# Shaping a nanobody against a phage head-tail adaptor

The starting design is a 117-residue nanobody for which modeling finds no convincing position on its target, a putative SPP1-family phage head-tail adaptor from Rhodobacterales. All structures and binding effects here are computed, and none has been tested experimentally.

Target: MKSGRLRRVIQIQRATNTVNDAGTPVETWADHAHLRAEVIRQEASEFVNAQGAGDVESVVFRTRYFGDVTNADRVRFRGEDFNIKTVAEIEDGRGLEIRCEKLGAG

Starting binder: EVQLVESGGGLVQPGRSLTLSCAASGFTVSDSYMGWYRQAPGKQRELVAAIEVGGTDYADSVKGRFTISRDNAKNSIYLQMNSLRPEDTALYYCAAFDGTDEDGMYWGQGTQVTVSS

Folding the sequences together gives this model.
């Protein structure tokens, strides 16, 4: 993986459970890691999703290998949250491809 | 060697404003991912605000009240905190991703912000 293509920084967040000021348990996304990434935006313009004929904004982040990211984590990038769907090794284990879907406003 | 020095913390009343500063050395802030994070006692560290070449990011709890900015001439970033609330009380850290392909962040020592009547 050539590092010159990894021009952006993404934050990997991991869920933790906390208690708010009212005493209610809440899931909080804690800082976990930061990775340099190449950002590849993909849209499934003709695929049917679980809610019918809607587009799902998907993004793929390509990073150097990092061994502590799972599909239970999420990505924060430029003010947007993305659910991680898959984490796959690429380039003979030298990098990762992190496939994400944007958390929508709805 | 990367170094981050925070300043500007203190005790303030609710509704008041405070500006945090972070002076960086060992790298150039203009091309870097930098941010402010906070940790209250008994809670996990959370992102407050970040700045990079592509723009800024804010935690939902501070949007509209806090503003991150960068001064390239002083190699520094700032956090303008307006309309402070008791729940903003925390140790505030400056952090930078120093441009290597390692997964490490540099962290400052933190500056305490306490909001109380």
């Amino acid at each position: 993986m050539k590092s010159g293509r990894l021009r952006r920084v993404i934050q990997i967040q991991r869920a933790t459970n906390t208690v708010n000021d009212a005493g209610t348990p809440v899931e909080t996304w804690a800082d976990h890691a930061h990775l340099r990434a190449e950002v590849i935006r993909q849209e499934a313009s003709e695929f049917v999703n679980a809610q019918g004929a809607g587009d799902v904004e998907s993004v793929v982040f390509r990073t150097r290998y990092f061994g502590d990211v799972t599909n239970a984590d999420r990505v924060r990038f430029r003010g947007e949250d993305f659910n991680i769907k898959t984490v796959a090794e690429i380039e003979d284990g030298r990098g990762l491809e992190i496939r994400c879907e944007k958390l929508g406003a709805g | 060697e990367v170094q981050l020095v925070e300043s500007g913390g203190g005790l303030v009343q609710p509704g008041r404003s405070l500006t945090l500063s972070c002076a960086a050395s060992g790298f150039t802030v203009s091309d870097s991912y930098m941010g402010w994070y906070r940790q209250a006692p008994g809670k996990q560290r959370e992102l407050v605000a970040a700045i990079e070449v592509g723009g800024t990011d804010y935690a939902d709890s501070v949007k509209g009240r806090f503003t991150i900015s960068r001064d390239n001439a002083k190699n520094s970033i700032y956090l303008q905190m307006n309309s402070l609330r008791p729940e903003d009380t925390a140790l505030y850290y400056c952090a930078a991703f120093d441009g290597t392909d390692e997964d490490g962040m540099y962290w400052g020592q933190g500056t305490q912000v306490t909001v109380s009547s």

Residues are numbered sequentially along each chain, without an antibody numbering scheme. Each step alters the parent, meaning the best design so far.

1. E52L, in the binder's CDR2 loop, yields a design predicted to grip the target less firmly than the parent. The change trades a negative charge for a hydrophobic side chain. Neither design docks reliably, so contacts cannot explain the loss, and Glu52 stays.

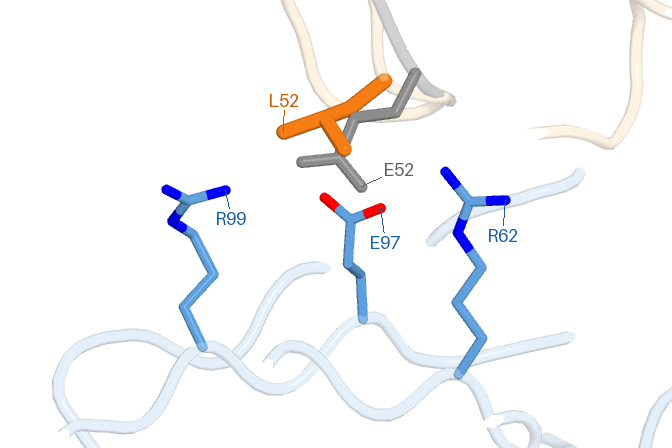
E52L near target Arg62, Glu97 and Arg99 (blue), with the old side chain gray, the new one orange and the old binder overlaid on the new pose. These views use one predicted model apiece and draw its polar contacts as dashes; some don't hold up in repeat predictions, and the text doesn't count them.

2. If F97W is made in CDR3, the binder is expected to bind worse. Tryptophan keeps the position aromatic while adding bulk, but with both poses uncertain, there is no telling whether size is the problem. Phe97 stays.

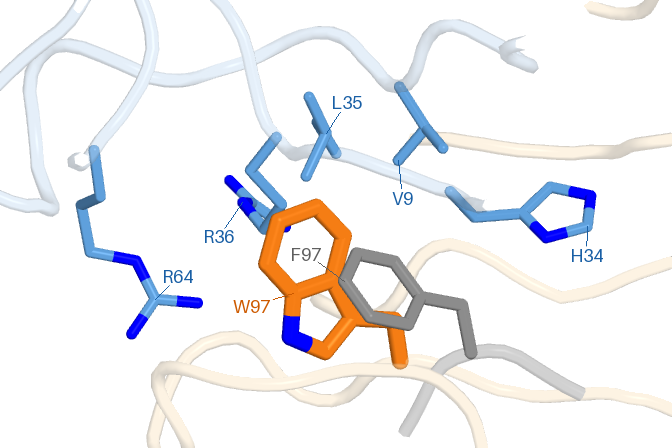
F97W with target Val9, His34, Leu35, Arg36 and Arg64.

3. G99W, also in CDR3, is predicted to be unfavorable for binding. Replacing glycine with a large ring system may restrict the loop, though neither design offers a trustworthy interface to check this against. The change is dropped.

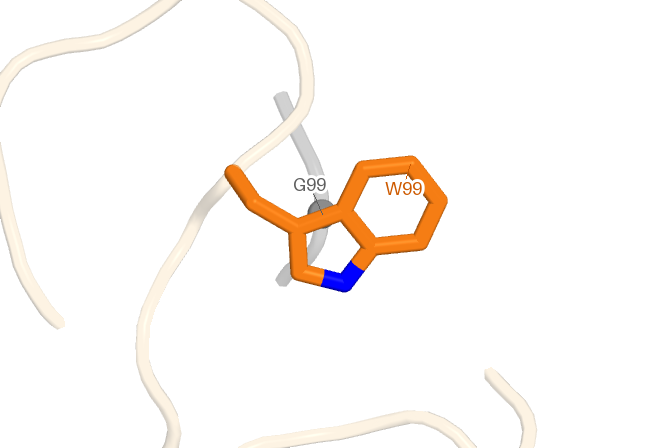
G99W, with the old binder overlaid on the new pose and no target residue close enough to draw.

4. When you put G55Y into CDR2, predicted affinity rises sharply. The binder now has a defined pose, in which its Tyr55 rests against Arg78 in a target loop. An aromatic ring offers arginine a broad surface that glycine lacks, which plausibly anchors the complex. This design becomes the parent.

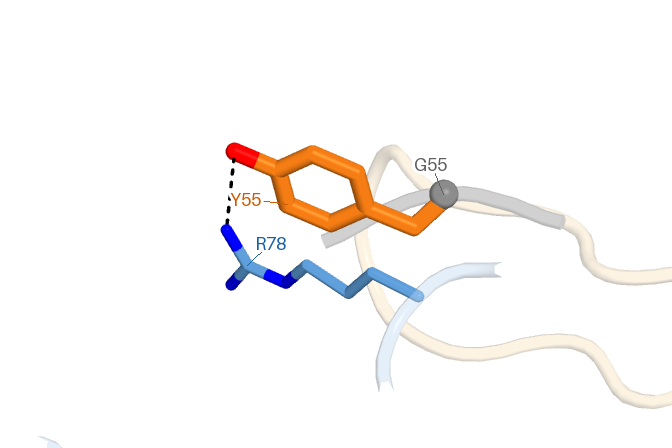
G55Y with target Arg78.

5. E102D, in CDR3, yields a binder modeled to grip about as firmly as the parent. Either acid lies against target Arg64 and hydrogen-bonds to it through the binder's backbone, which probably explains why shortening the side chain matters little. The parent keeps Glu102.

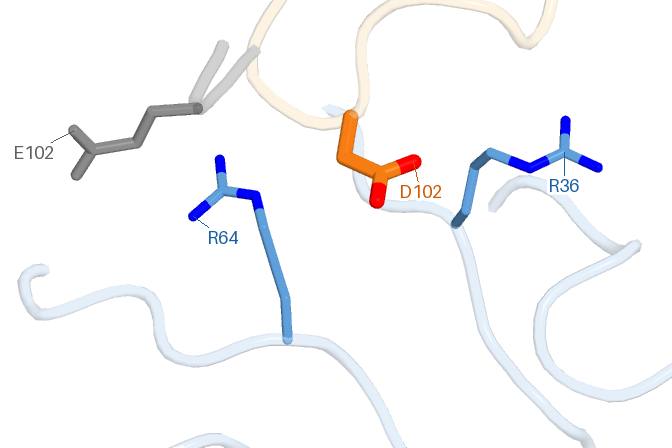
E102D with target Arg36 and Arg64, the old binder overlaid on the new pose.

6. If D57N in CDR2 and E102D in CDR3 are made together, the binder is expected to bind far worse. In the parent, Asp57 forms a salt bridge with target Arg76 and sits against target Gly79, while binder Glu102 meets target Arg64. The variant has no dependable pose and is dropped. Since E102D alone makes little difference, suspicion falls on the charge lost at position 57.

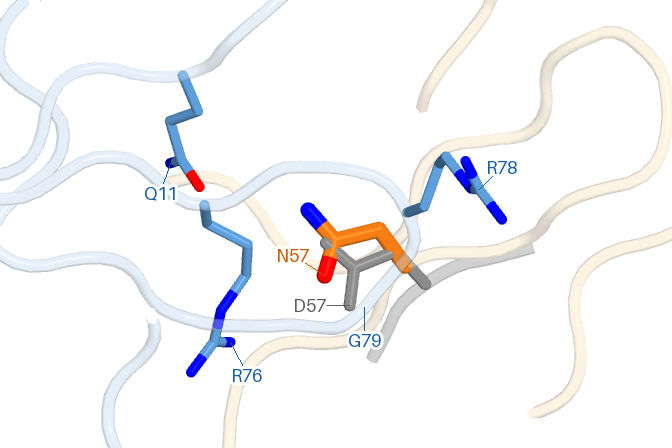
D57N with target Gln11, Arg76, Arg78 and Gly79.

7. D57S is predicted to be strongly unfavorable for binding. Serine is polar, but it is short and neutral, so it cannot replace aspartate's salt bridge to target Arg76. The binder's placement becomes uncertain, and Asp57 stays.

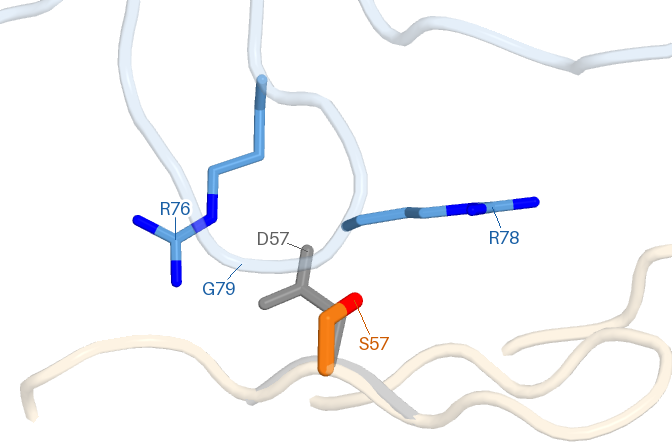
D57S with target Arg76, Arg78 and Gly79, the variant overlaid on the parent's pose.

8. When you put F97N into CDR3, computed affinity falls steeply. The parent's Phe97 nestles among Val9, His34, Leu35 and Arg36 on the target's strands. A small, polar asparagine probably cannot cover that patch, and no clear pose survives. The parent stands.

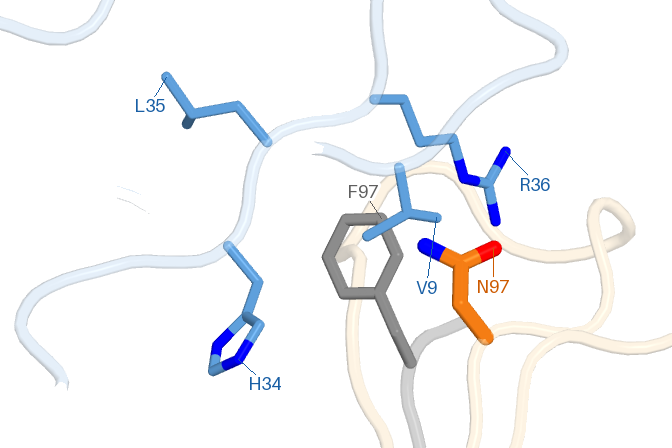
F97N with target Val9, His34, Leu35 and Arg36.

9. D57N alone yields a binder predicted to grip far less firmly. Asparagine nearly matches aspartate in shape, yet it cannot form the salt bridge with target Arg76, and the model no longer places the binder reliably. Together with the serine result, this points to charge as the key property. Asp57 is kept.

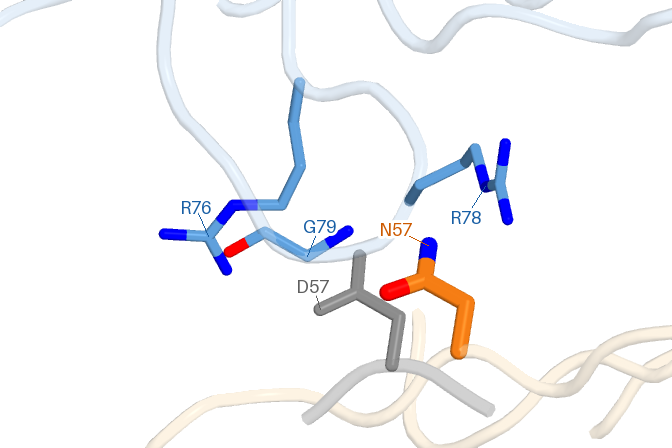
D57N with target Arg76, Arg78 and Gly79.

10. If D98P is made in CDR3, the binder is expected to bind better. Both the old and new residues only graze target Arg36, but the backbone of binder Gly99 gains a hydrogen bond to it. Meanwhile, binder Leu47 loses contact with target Gln11. Proline may help by stiffening the loop in a useful shape, and it is carried forward.

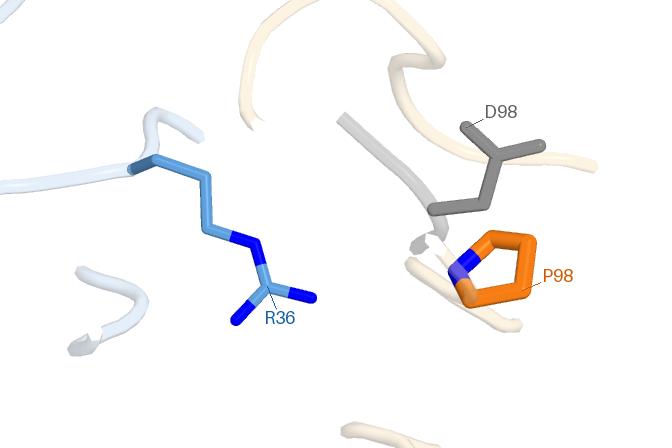
D98P with target Arg36.

11. Y33I, in CDR1, is modeled as highly unfavorable for binding. The parent's Tyr33 leans on target Val9 and His34, and with isoleucine the pose is unresolved. A branched aliphatic side chain seems a poor substitute for the ring's reach and flat face. Tyr33 stays.

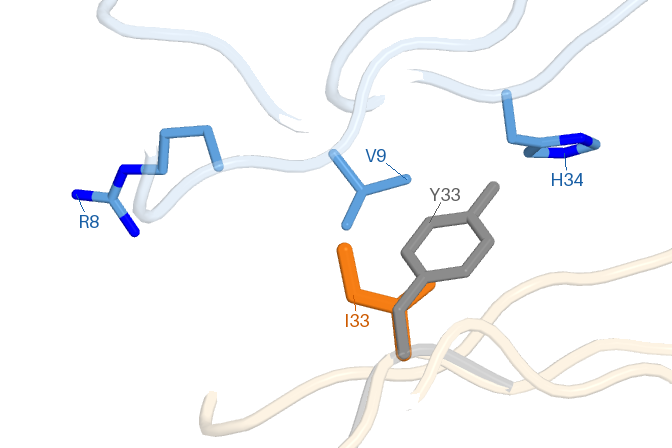
Y33I with target Arg8, Val9 and His34, the variant overlaid on the parent's pose.

12. When you put V53D into CDR2 and D103Y into CDR3, predicted affinity rises. Binder Val53 only brushes target Arg78, whereas Asp53 forms a salt bridge with target Arg8. Binder Asp103 has no consistent partner, whereas the backbone of Tyr103 hydrogen-bonds to target Arg64. The pose also shifts: binder Glu52 bonds to the backbone of target Val9, binder Asp57 settles against target Arg76, and the backbone bond to target Arg36 passes from Gly99 to Pro98. Binder Tyr55 gives up its contacts with the target's Arg78 backbone and Gly79. Placing an acid beside arginine makes chemical sense, but neither change can take the credit alone. Both enter the parent.

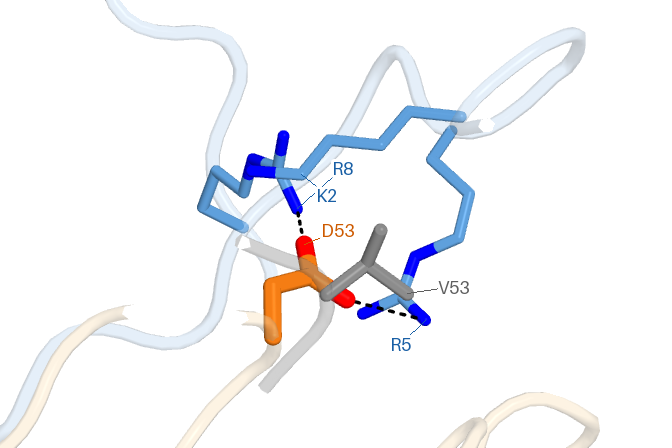
V53D with target Lys2, Arg5 and Arg8.

13. E52L, made on this parent, yields a binder predicted to grip much less firmly. Glu52 lies along target Arg8 and hydrogen-bonds to the backbone of target Val9. Leucine's side chain cannot make that bond, which may be why the binder adopts a different pose, with Leu52 against target Arg7. The change is dropped.

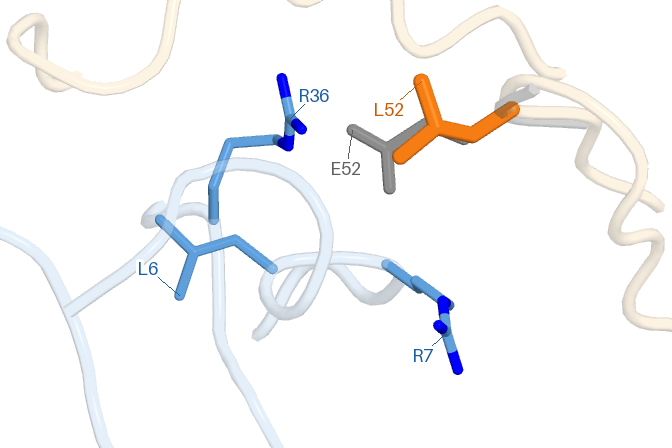
E52L with target Leu6, Arg7 and Arg36, the old binder overlaid on the new pose.

14. If Y33T is made in CDR1, the binder is expected to bind far worse. Threonine still touches target Val9 but misses His34. The pose shifts, so binder Tyr37 and Arg45 lose contacts with target Asp31, and binder Glu52 loses its bond to target Val9. Glu52 gains salt bridges to target Arg8 and Arg78, and binder Glu102 meets target Leu6, apparently without compensating. As with isoleucine, the missing ring is the likely cause, and Tyr33 stays.

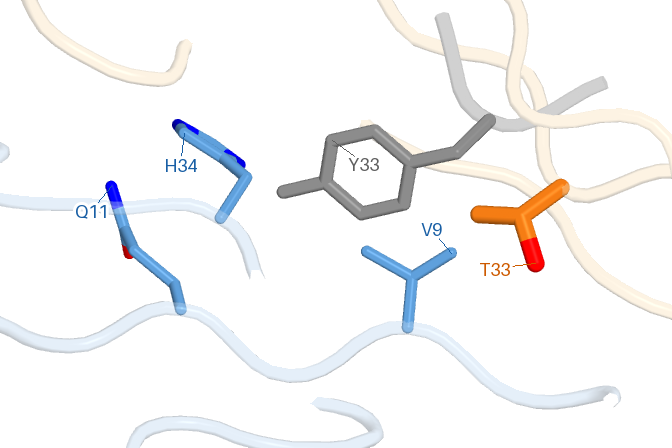
Y33T with target Val9, Gln11 and His34.

15. Y55R in CDR2, paired with G104M in CDR3, is predicted to be very unfavorable for binding. Arg55 still touches target Arg78, but it loses tyrosine's hydrogen bond and brings two positive charges together. Binder Gly104 skims target His34, while Met104 finds no lasting partner. Binder Asp57 also stops packing against target Arg76, and the backbone bonds from binder Asp101 and Tyr103 to target Arg36 and Arg64 disappear. Repulsion is a plausible cause, though the two changes are not tested separately. Neither is kept.

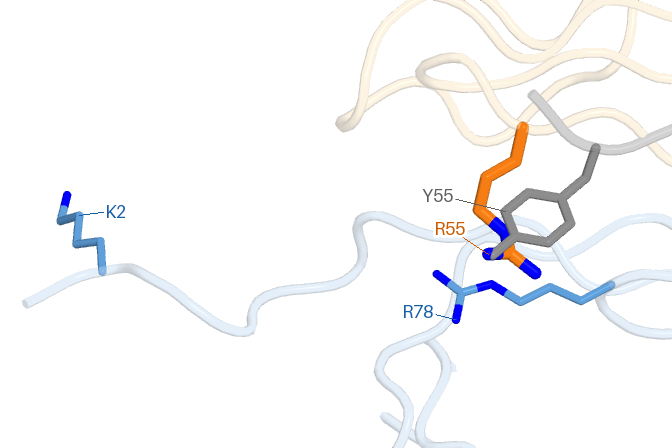
Y55R with target Lys2 and Arg78.

16. When you put F97W and G99K into CDR3, modeled affinity falls. Trp97 covers the same patch as Phe97 and adds a backbone hydrogen bond to target Arg36, which position 99 hardly touches either way. Binder Glu102 gains a bond to target Ser3, while binder Tyr103 loses its bond to target Arg64. These mixed contacts don't settle the cause, although F97W also fares worse alone in step 2. The parent stands.

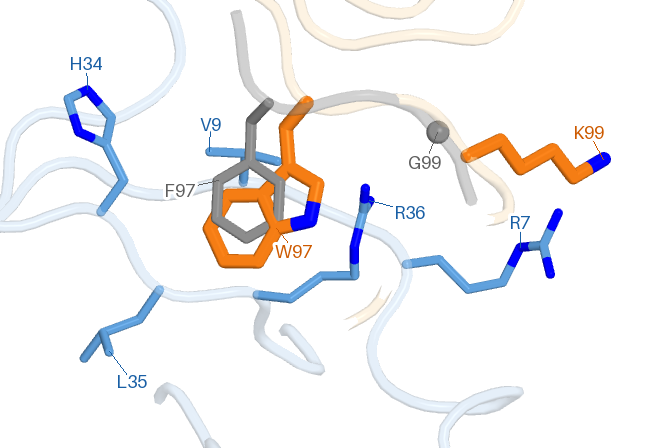
F97W and G99K with target Arg7, Val9, His34, Leu35 and Arg36.

The best design comes from step 12 and carries V53D, G55Y, D98P and D103Y. It has a confidently modeled interface and is predicted to bind far better than the start.

Final binder: EVQLVESGGGLVQPGRSLTLSCAASGFTVSDSYMGWYRQAPGKQRELVAAIEDGYTDYADSVKGRFTISRDNAKNSIYLQMNSLRPEDTALYYCAAFPGTDEYGMYWGQGTQVTVSS

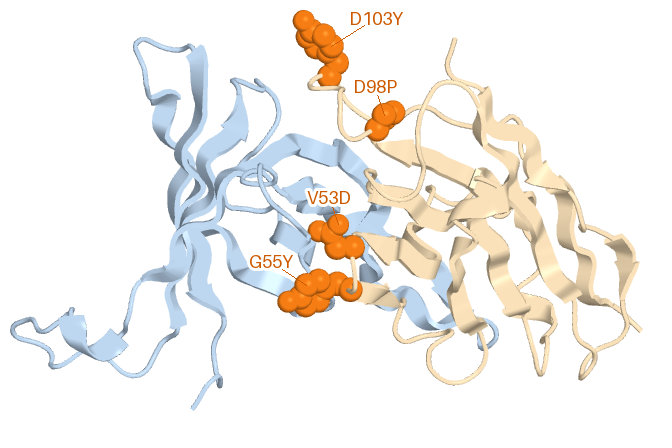
The final complex, with the target pale blue, the binder pale orange and the side chains that differ from the start shown as orange spheres.

On this arginine-rich face of the target, the predictions favor well-placed acids and aromatic rings. The clearest cases are binder Asp57 paired with target Arg76, Tyr55 against target Arg78, and Tyr33 and Phe97 over target Val9 and His34. Binder Glu52 supplies a hydrogen bond to the target's backbone, and Asp53 pairs with target Arg8, though its separate contribution is unknown.

Around that core, the favored CDR3 presents its backbone to target Arg36 and Arg64, probably helped by Pro98. Binder framework residues Tyr37, Gln44, Arg45 and Leu47 extend the interface across target Gln11, Ala30, Asp31 and His34. The predictions argue against neutral replacements at binder positions 52 and 57, losing the ring at 33 or 97, enlarging Phe97 to tryptophan and, more tentatively, putting a positive charge beside target Arg78.